# Mutating a nanobody against a sigma factor domain

The target was the RNA polymerase sigma factor 70 region 4 type 2 domain-containing protein from Planctomycetota.

Target sequence: MSSTRAEVFEQVRARYIGLLTSVLWKLTGDRELFTEAMQYALLGIWQHLGKLNGEKASAYIYRIALSANSKAWRNRIGRDGQLTGHAGFEKSLNEQFDREELTMIVRREISQLPDKQAKAVVMRYLEQQDYQAIAGKLSCSEAGVRSHVSKALAKLKNKLEALALQEL

Starting nanobody, numbered sequentially rather than by an antibody scheme: QVQLVESGGGLVRTGGSLRLSCAASGSISGLSVFKWYRQAPGLQREWIATIYSNGRTSYASSVEGRFTGSRENEETVYLYLNNLEPEDTAVYYCEVIDLITFRSYWGQGTQVTVSS

Predicted structure:
Amino acid sequence: MSSTRAEVFEQVRARYIGLLTSVLWKLTGDRELFTEAMQYALLGIWQHLGKLNGEKASAYIYRIALSANSKAWRNRIGRDGQLTGHAGFEKSLNEQFDREELTMIVRREISQLPDKQAKAVVMRYLEQQDYQAIAGKLSCSEAGVRSHVSKALAKLKNKLEALALQEL
Amino acid sequence: QVQLVESGGGLVRTGGSLRLSCAASGSISGLSVFKWYRQAPGLQREWIATIYSNGRTSYASSVEGRFTGSRENEETVYLYLNNLEPEDTAVYYCEVIDLITFRSYWGQGTQVTVSS
Repeated sequence: MSSTRAEVFEQVRARYIGLLTSVLWKLTGDRELFTEAMQYALLGIWQHLGKLNGEKASAYIYRIALSANSKAWRNRIGRDGQLTGHAGFEKSLNEQFDREELTMIVRREISQLPDKQAKAVVMRYLEQQDYQAIAGKLSCSEAGVRSHVSKALAKLKNKLEALALQEL
Repeated sequence: QVQLVESGGGLVRTGGSLRLSCAASGSISGLSVFKWYRQAPGLQREWIATIYSNGRTSYASSVEGRFTGSRENEETVYLYLNNLEPEDTAVYYCEVIDLITFRSYWGQGTQVTVSS
């Protein structure tokens, strides 16, 4: 072994920074959340370097990114409960959610999905991969990927309905 | 990327009916909201209908009771225009908002002309 841990970390970071940036920006949607999630993801890479040198490293990077996004969103939700009149859970029956509120709700719910469901929906729709490619990356069948996507979409639809959106 | 195509417009007499369609080409998630708008010459674009991901609908007061929206599937919606009047003459536009990707896409419009 000739490389230091810091040198290995920089190699992994450089290899995956493009993927992390793309995924985290799509999942967070603002600069503060993105910056916080990226910091958590880089720490996750450091903590799991030994798992990031094999053929499944890309799948593990997705796990790190989703975990980092979830942590950033948990912190945001705590702060927003203290700051705005936009209720995260319930709105007046006579008010419609605007587009930004719907987007925030959906991003929040993606951050709370089970790991394989979150990976599948991100790869399918945010990264526009076909089911065969996703199956290879997640080491499951195409039918398994379709099932994860279907379950994820059902949970997202149910959440929007449960928030009493005026036209749902 | 996603392209929307509106169709079904045309010339129709007062009291007539048309069915407009809006079809997305490309990958749209099952979590999307479609909206219909219209723009008459010299006027601002006016929202007229929303078709939510679960198929529920809402309408502007100017068209409620005469226009009906429906969702065929994740990629295609319709707008049924009934009891058309000359003031309904406009270019009709469709927008889709994909709630997974957070992107909005617009069609190019379809002309509806209602003659006296």

Every structure and binding effect described here was computed, and none was measured.

## Step 1: L31K/S58D

The binder's Leu31, in CDR1, rested against target Val106, Leu156, Lys157 and Leu160, while Ser58 in CDR2 only grazed target Gln96. Relative to the starting sequence, L31K/S58D made the predicted interaction much weaker.

The variant could not be placed reliably on the target. A charged lysine probably suited this largely hydrophobic patch poorly, although S58D may have contributed. The starting design remained the parent sequence, the best so far and the basis for the next step.

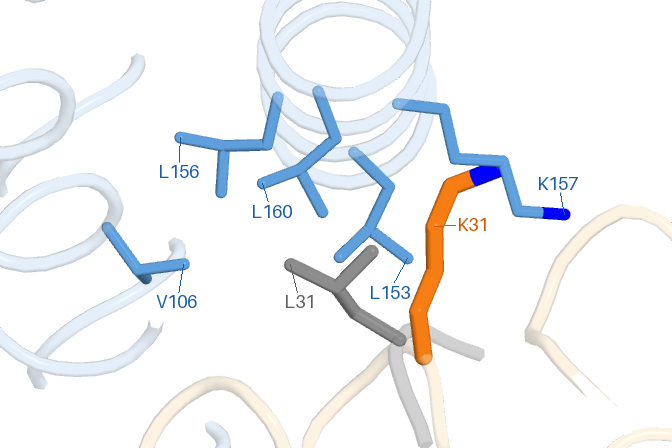
L31K laid onto the earlier pose, with the old side chain gray, the new one orange, and target residues including Val106, Leu156 and Leu160 blue. Throughout, dashed lines are the polar contacts of just the one model drawn; only those that persist from model to model count as bonds in the text.

## Step 2: I100M/F102H

In CDR3, Ile100 touched target Val121, Tyr125, Leu126 and Leu153. Binder Phe102 lay against target Thr103 and Arg107, and its backbone hydrogen-bonded to Arg99. The I100M/F102H variant showed reduced predicted binding.

No dependable binding mode emerged. Flexible methionine and the smaller, more polar histidine may have filled these sites less well.

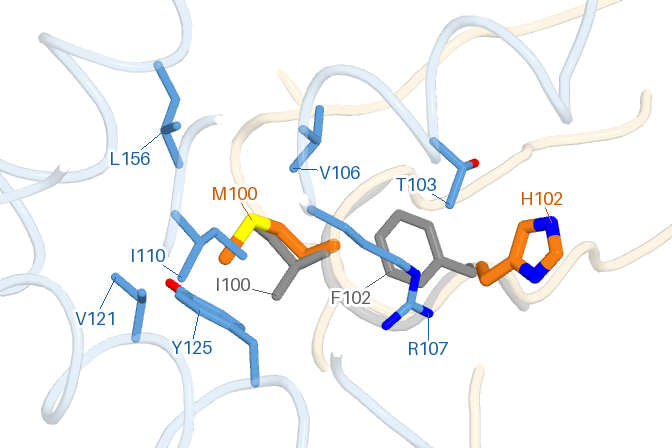
I100M/F102H with target Thr103, Arg107, Val121 and Tyr125.

## Step 3: L99I/F102R

This CDR3 pair replaced Leu99, which brushed target Val106 and Leu160, and Phe102, beside target Thr103 and Arg107. Versus the parent sequence, L99I/F102R was predicted to bind worse.

Its position on the target was uncertain. Arginine may have been repelled by target Arg107, and, like histidine, it gave up phenylalanine's nonpolar ring.

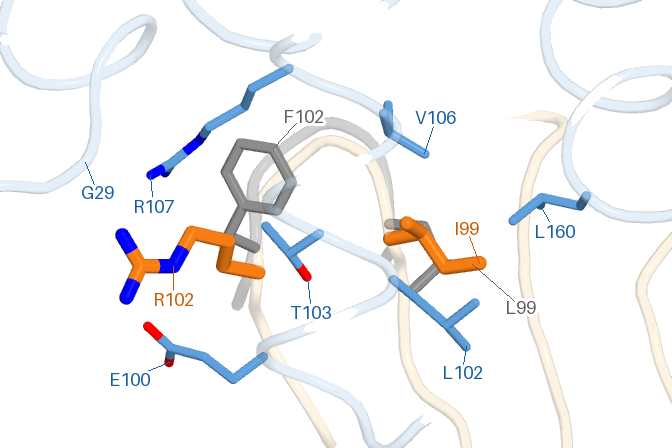
L99I/F102R with target Thr103, Val106, Arg107 and Leu160.

## Step 4: R103T

Arg103 in the binder's CDR3 made only glancing contact with target Arg99. After R103T, the binder was expected to bind tighter.

The threonine had no persistent contact with the target, so the benefit plausibly came from removing a positive charge near another. R103T was carried into the parent sequence.

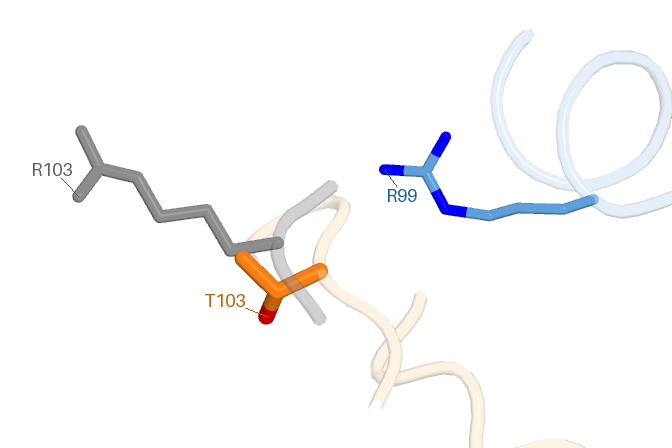
R103T with target Arg99.

## Step 5: L31D/L99W/I100F

In the updated complex, binder Leu31 met target Val106, Leu156 and Lys157; binder Leu99 met target Leu102, Thr103 and Val106; and binder Ile100 met target Val121, Tyr125 and Leu153. Given L31D/L99W/I100F, the expected binding was greatly diminished.

The modelling did not settle on a complex. A carboxylate among nonpolar groups, or bulky rings in spaces fitted to aliphatic side chains, could each have been responsible.

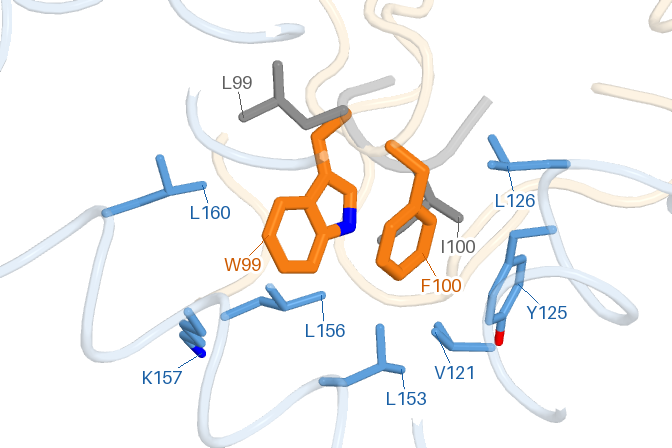
L99W/I100F with target Val121, Tyr125, Leu153 and Leu160.

## Step 6: L31F/Y59D

Binder Leu31 still lay on target Val106, Leu156 and Lys157, and Tyr59 in CDR2 just reached target Asn94. When L31F/Y59D was put into the binder, predicted affinity fell.

The binder shifted, with Phe31 touching target Lys157, Leu160 and Ala164 and Asp59 finding no lasting partner. Binder Ser27 gained contact with target Gln128, and binder Thr101 with Tyr125 and Leu126. However, binder Trp47, Asn54 and Leu99 parted from target Gln96, Glu161 and Leu102, respectively. The larger ring may have forced this rearrangement.

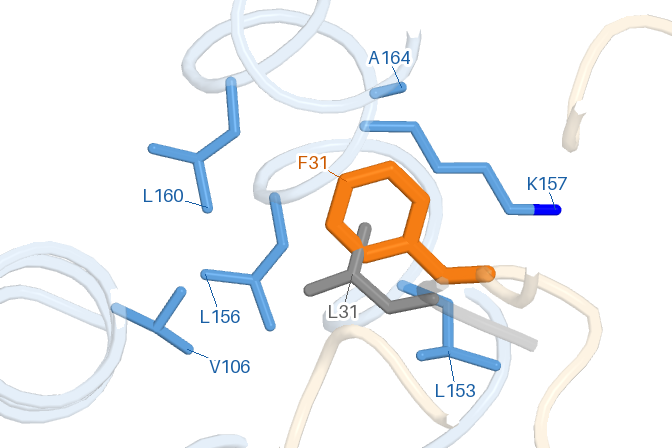
L31F with target Val106, Lys157, Leu160 and Ala164.

## Step 7: N54R/S104F

Asn54 in CDR2 leaned on target Glu161, and Ser104 in CDR3 hydrogen-bonded to target Arg99. Relative to the parent sequence, N54R/S104F made the modelled interaction stronger.

Arg54 stretched along target Lys157 and Glu161, hydrogen-bonding to Asn158 and the backbone of Ala154. Phe104 traded serine's hydrogen bond for packing against target Arg99. Arginine's reach along the helix and the attraction of an aromatic ring for a cation were both plausible contributors. The two mutations were carried forward together.

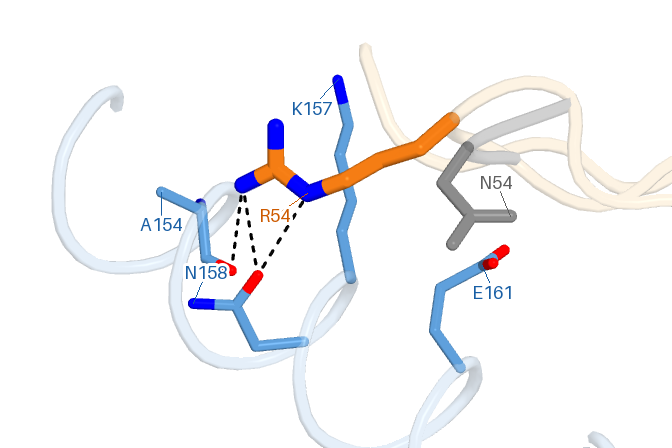
N54R with target Ala154, Lys157, Asn158 and Glu161.

## Step 8: R56M/I97F/L99V

Arg56 in CDR2 touched target Leu165. In CDR3, Ile97 touched target Arg99, and Leu99 covered target Leu102, Thr103 and Val106. The R56M/I97F/L99V variant showed sharply reduced computed binding.

Met56 reached target Ala164, Leu165 and Leu168, but binder Phe97 moved to target Leu102, and binder Val99 kept only Val106. Binder Leu31 and Val33 lost target Val106 and Leu102, respectively, and binder Lys35 lost its hydrogen bond to target Gln96. Reshaping CDR3 may have unsettled the surrounding interface.

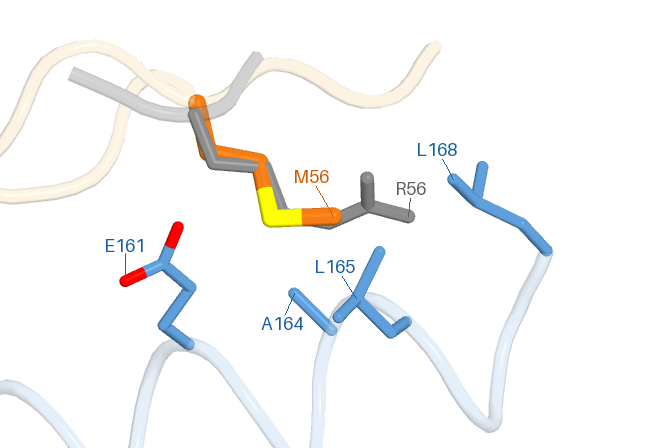
R56M with target Glu161, Ala164, Leu165 and Leu168.

## Step 9: T101R

Thr101 in CDR3 sat against target Tyr125. Versus the parent sequence, T101R was predicted to bind about equally well.

Arginine touched the same tyrosine and found no new partner, suggesting a tolerant position. The parent sequence stayed unchanged.

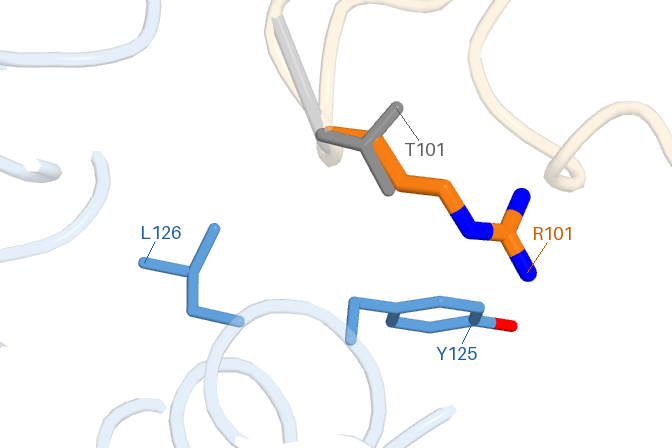
T101R with target Tyr125 and Leu126.

## Step 10: Y52E/R56Y/F102Y

In CDR2, Tyr52 contacted target Ala164, and Arg56 contacted target Leu165. Binder Phe102 nestled among target Thr103, Val106, Arg107 and Leu126. After Y52E/R56Y/F102Y, the binder was expected to bind far more loosely.

Glu52 now touched target Leu93, while target Glu161 took a hydrogen bond from binder Tyr56 and a salt bridge from Arg54. Binder Tyr102 met target Lys26, Thr103 and Arg107 but left Val106 and Leu126. Binder Val33, Lys35 and Leu99 also lost contacts. The new polar bonds apparently could not offset the disturbed packing.

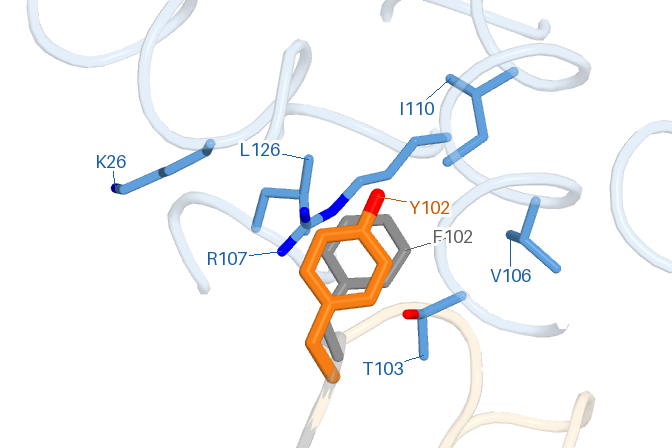
F102Y with target Lys26, Val106, Arg107 and Leu126.

## Step 11: L31W

This step changed only binder Leu31, which was seated on target Val106, Leu156, Lys157 and Leu160. Given L31W, the expected binding was severely diminished.

No trustworthy pose was found. Since tryptophan is also hydrophobic, this isolated mutation suggested that size and shape mattered here too.

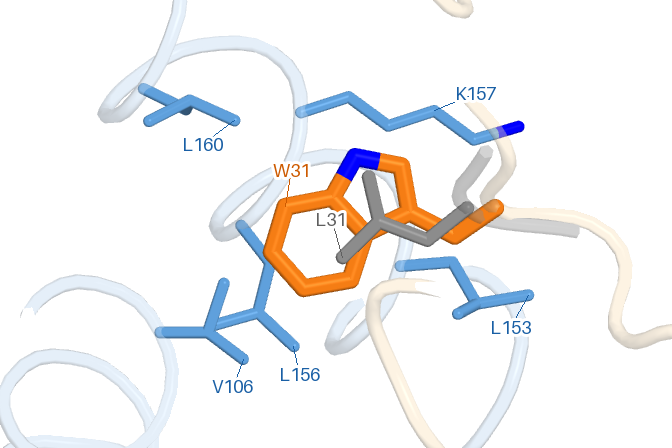
L31W with target Val106, Leu156, Lys157 and Leu160.

## Step 12: L31D/Y52L

Binder Leu31, on that same patch, was mutated together with Tyr52, the neighbor of target Ala164. With L31D/Y52L in the binder, predicted affinity fell steeply.

The complex was too uncertain to assign contacts. As in step 5, burying aspartate was a likely cost, though losing the tyrosine could also have mattered.

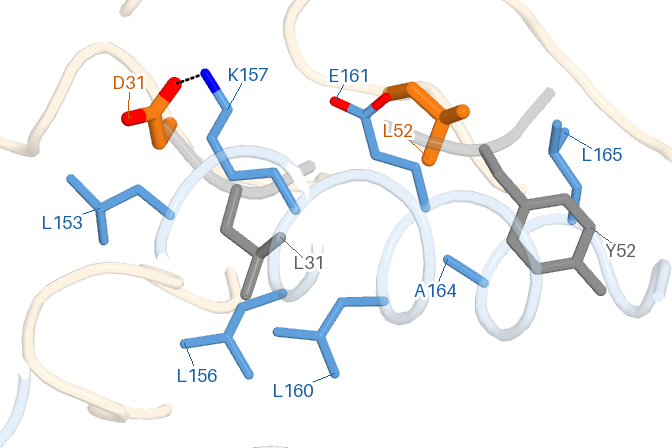
L31D/Y52L with target Leu156, Lys157, Leu160 and Ala164.

## Step 13: S29H/L31V/I100V

In CDR1, Ser29 touched target Tyr125, and Leu31 occupied its usual patch. Binder Ile100 lay against target Val121, Tyr125 and Leu153. Relative to the parent sequence, S29H/L31V/I100V made the computed interaction much weaker.

The variant had no well-defined placement. The shorter valines may have fallen short of their hydrophobic partners, but their effects could not be separated from the histidine's.

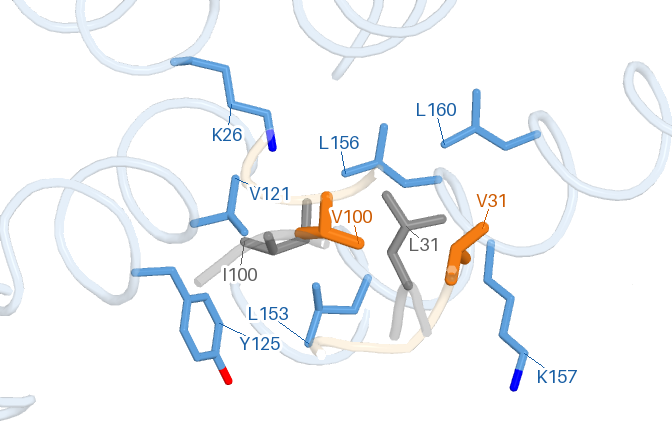
L31V/I100V with target Val121, Tyr125, Leu153 and Leu156.

## Step 14: I97F

Binder Ile97, resting on target Arg99, was now changed alone. The I97F variant showed greatly reduced predicted binding.

Its contacts could not be established, but the ring was probably too bulky for the site. This mutation by itself might therefore have accounted for the loss in step 8.

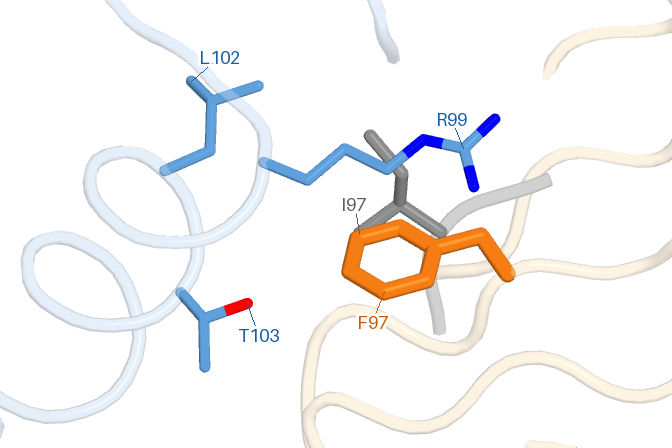
I97F with target Arg99, Leu102 and Thr103.

## Step 15: G30V/I100L/T101R

The backbone of Gly30 in CDR1 hydrogen-bonded to target Lys157. Binder Ile100 touched target Val121, Tyr125 and Leu153, and binder Thr101 shared that tyrosine. Versus the parent sequence, G30V/I100L/T101R was predicted to bind better.

Val30 pressed against target Leu153 and Lys157, binder Leu100 retained Tyr125 and Leu153, and binder Arg101 skimmed target Tyr125 and Leu126. Binder Lys35 gained target Asp98, and binder Tyr52 gained target Leu163 and Glu167, while binder Leu31, Val33 and Ser53 lost target Val106, Leu102 and Lys157, respectively.

Because T101R alone had changed little, the gain probably involved valine's added nonpolar surface, leucine's different shape, or the combination. All three mutations were kept.

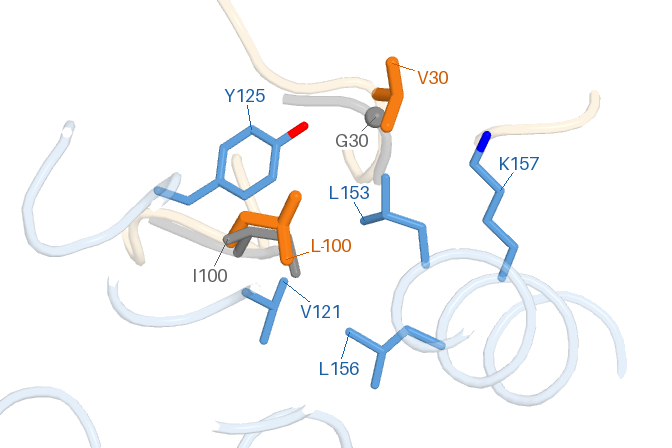
G30V/I100L with target Tyr125, Leu153 and Lys157.

## The resulting design: G30V/N54R/I100L/T101R/R103T/S104F

The best design combined steps 4, 7 and 15. It had a confidently modelled interface and was predicted to bind far better than the starting nanobody.

Final sequence: QVQLVESGGGLVRTGGSLRLSCAASGSISVLSVFKWYRQAPGLQREWIATIYSRGRTSYASSVEGRFTGSRENEETVYLYLNNLEPEDTAVYYCEVIDLLRFTFYWGQGTQVTVSS

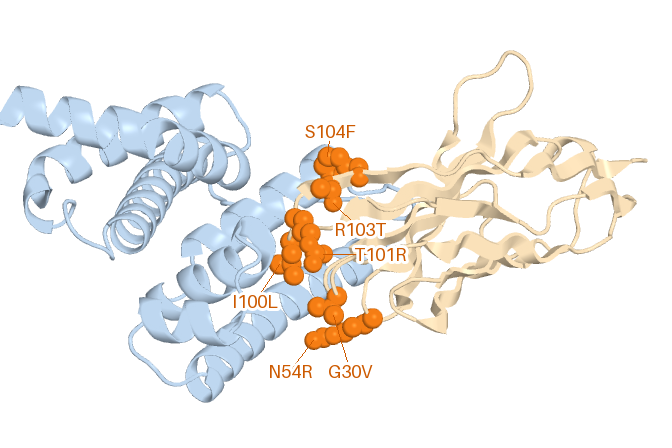
The final complex, with the target pale blue, the binder pale orange and the mutated side chains as orange spheres.

## What this target wants from a binder

The predictions favored closely fitted nonpolar side chains against the target's helices. Binder Val30 and Leu31 covered the stretch from target Leu153 to Leu160, binder Leu99 sat by target Leu102 and Val106, and binder Leu100 met target Tyr125 and Leu153. Phenylalanine was preferred at binder position 102, among target Val106, Ile110 and Leu126. Around target Arg99, the favored arrangement was packing from binder Ile97 and Phe104, a salt bridge from binder Glu95, and neutral threonine at binder position 103.

Polar groups completed the modelled interface. Binder Arg54 and Arg56 bonded to target Asn158 and Glu161, respectively, and binder Tyr52 and Ser58 to target Glu167. Binder Lys35, Trp47, Tyr59, Ser61 and Glu64 held the target loop from Asn94 to Asp98 through hydrogen bonds and packing.

The clearest things to avoid were tryptophan at binder position 31 and phenylalanine at 97, each tested alone. Evidence from combined mutations also weighed against charged, smaller or aromatic residues at 31, more polar ones at 102, and replacing Tyr52, Arg56 or Leu99. Binder position 101, by contrast, accepted either threonine or arginine.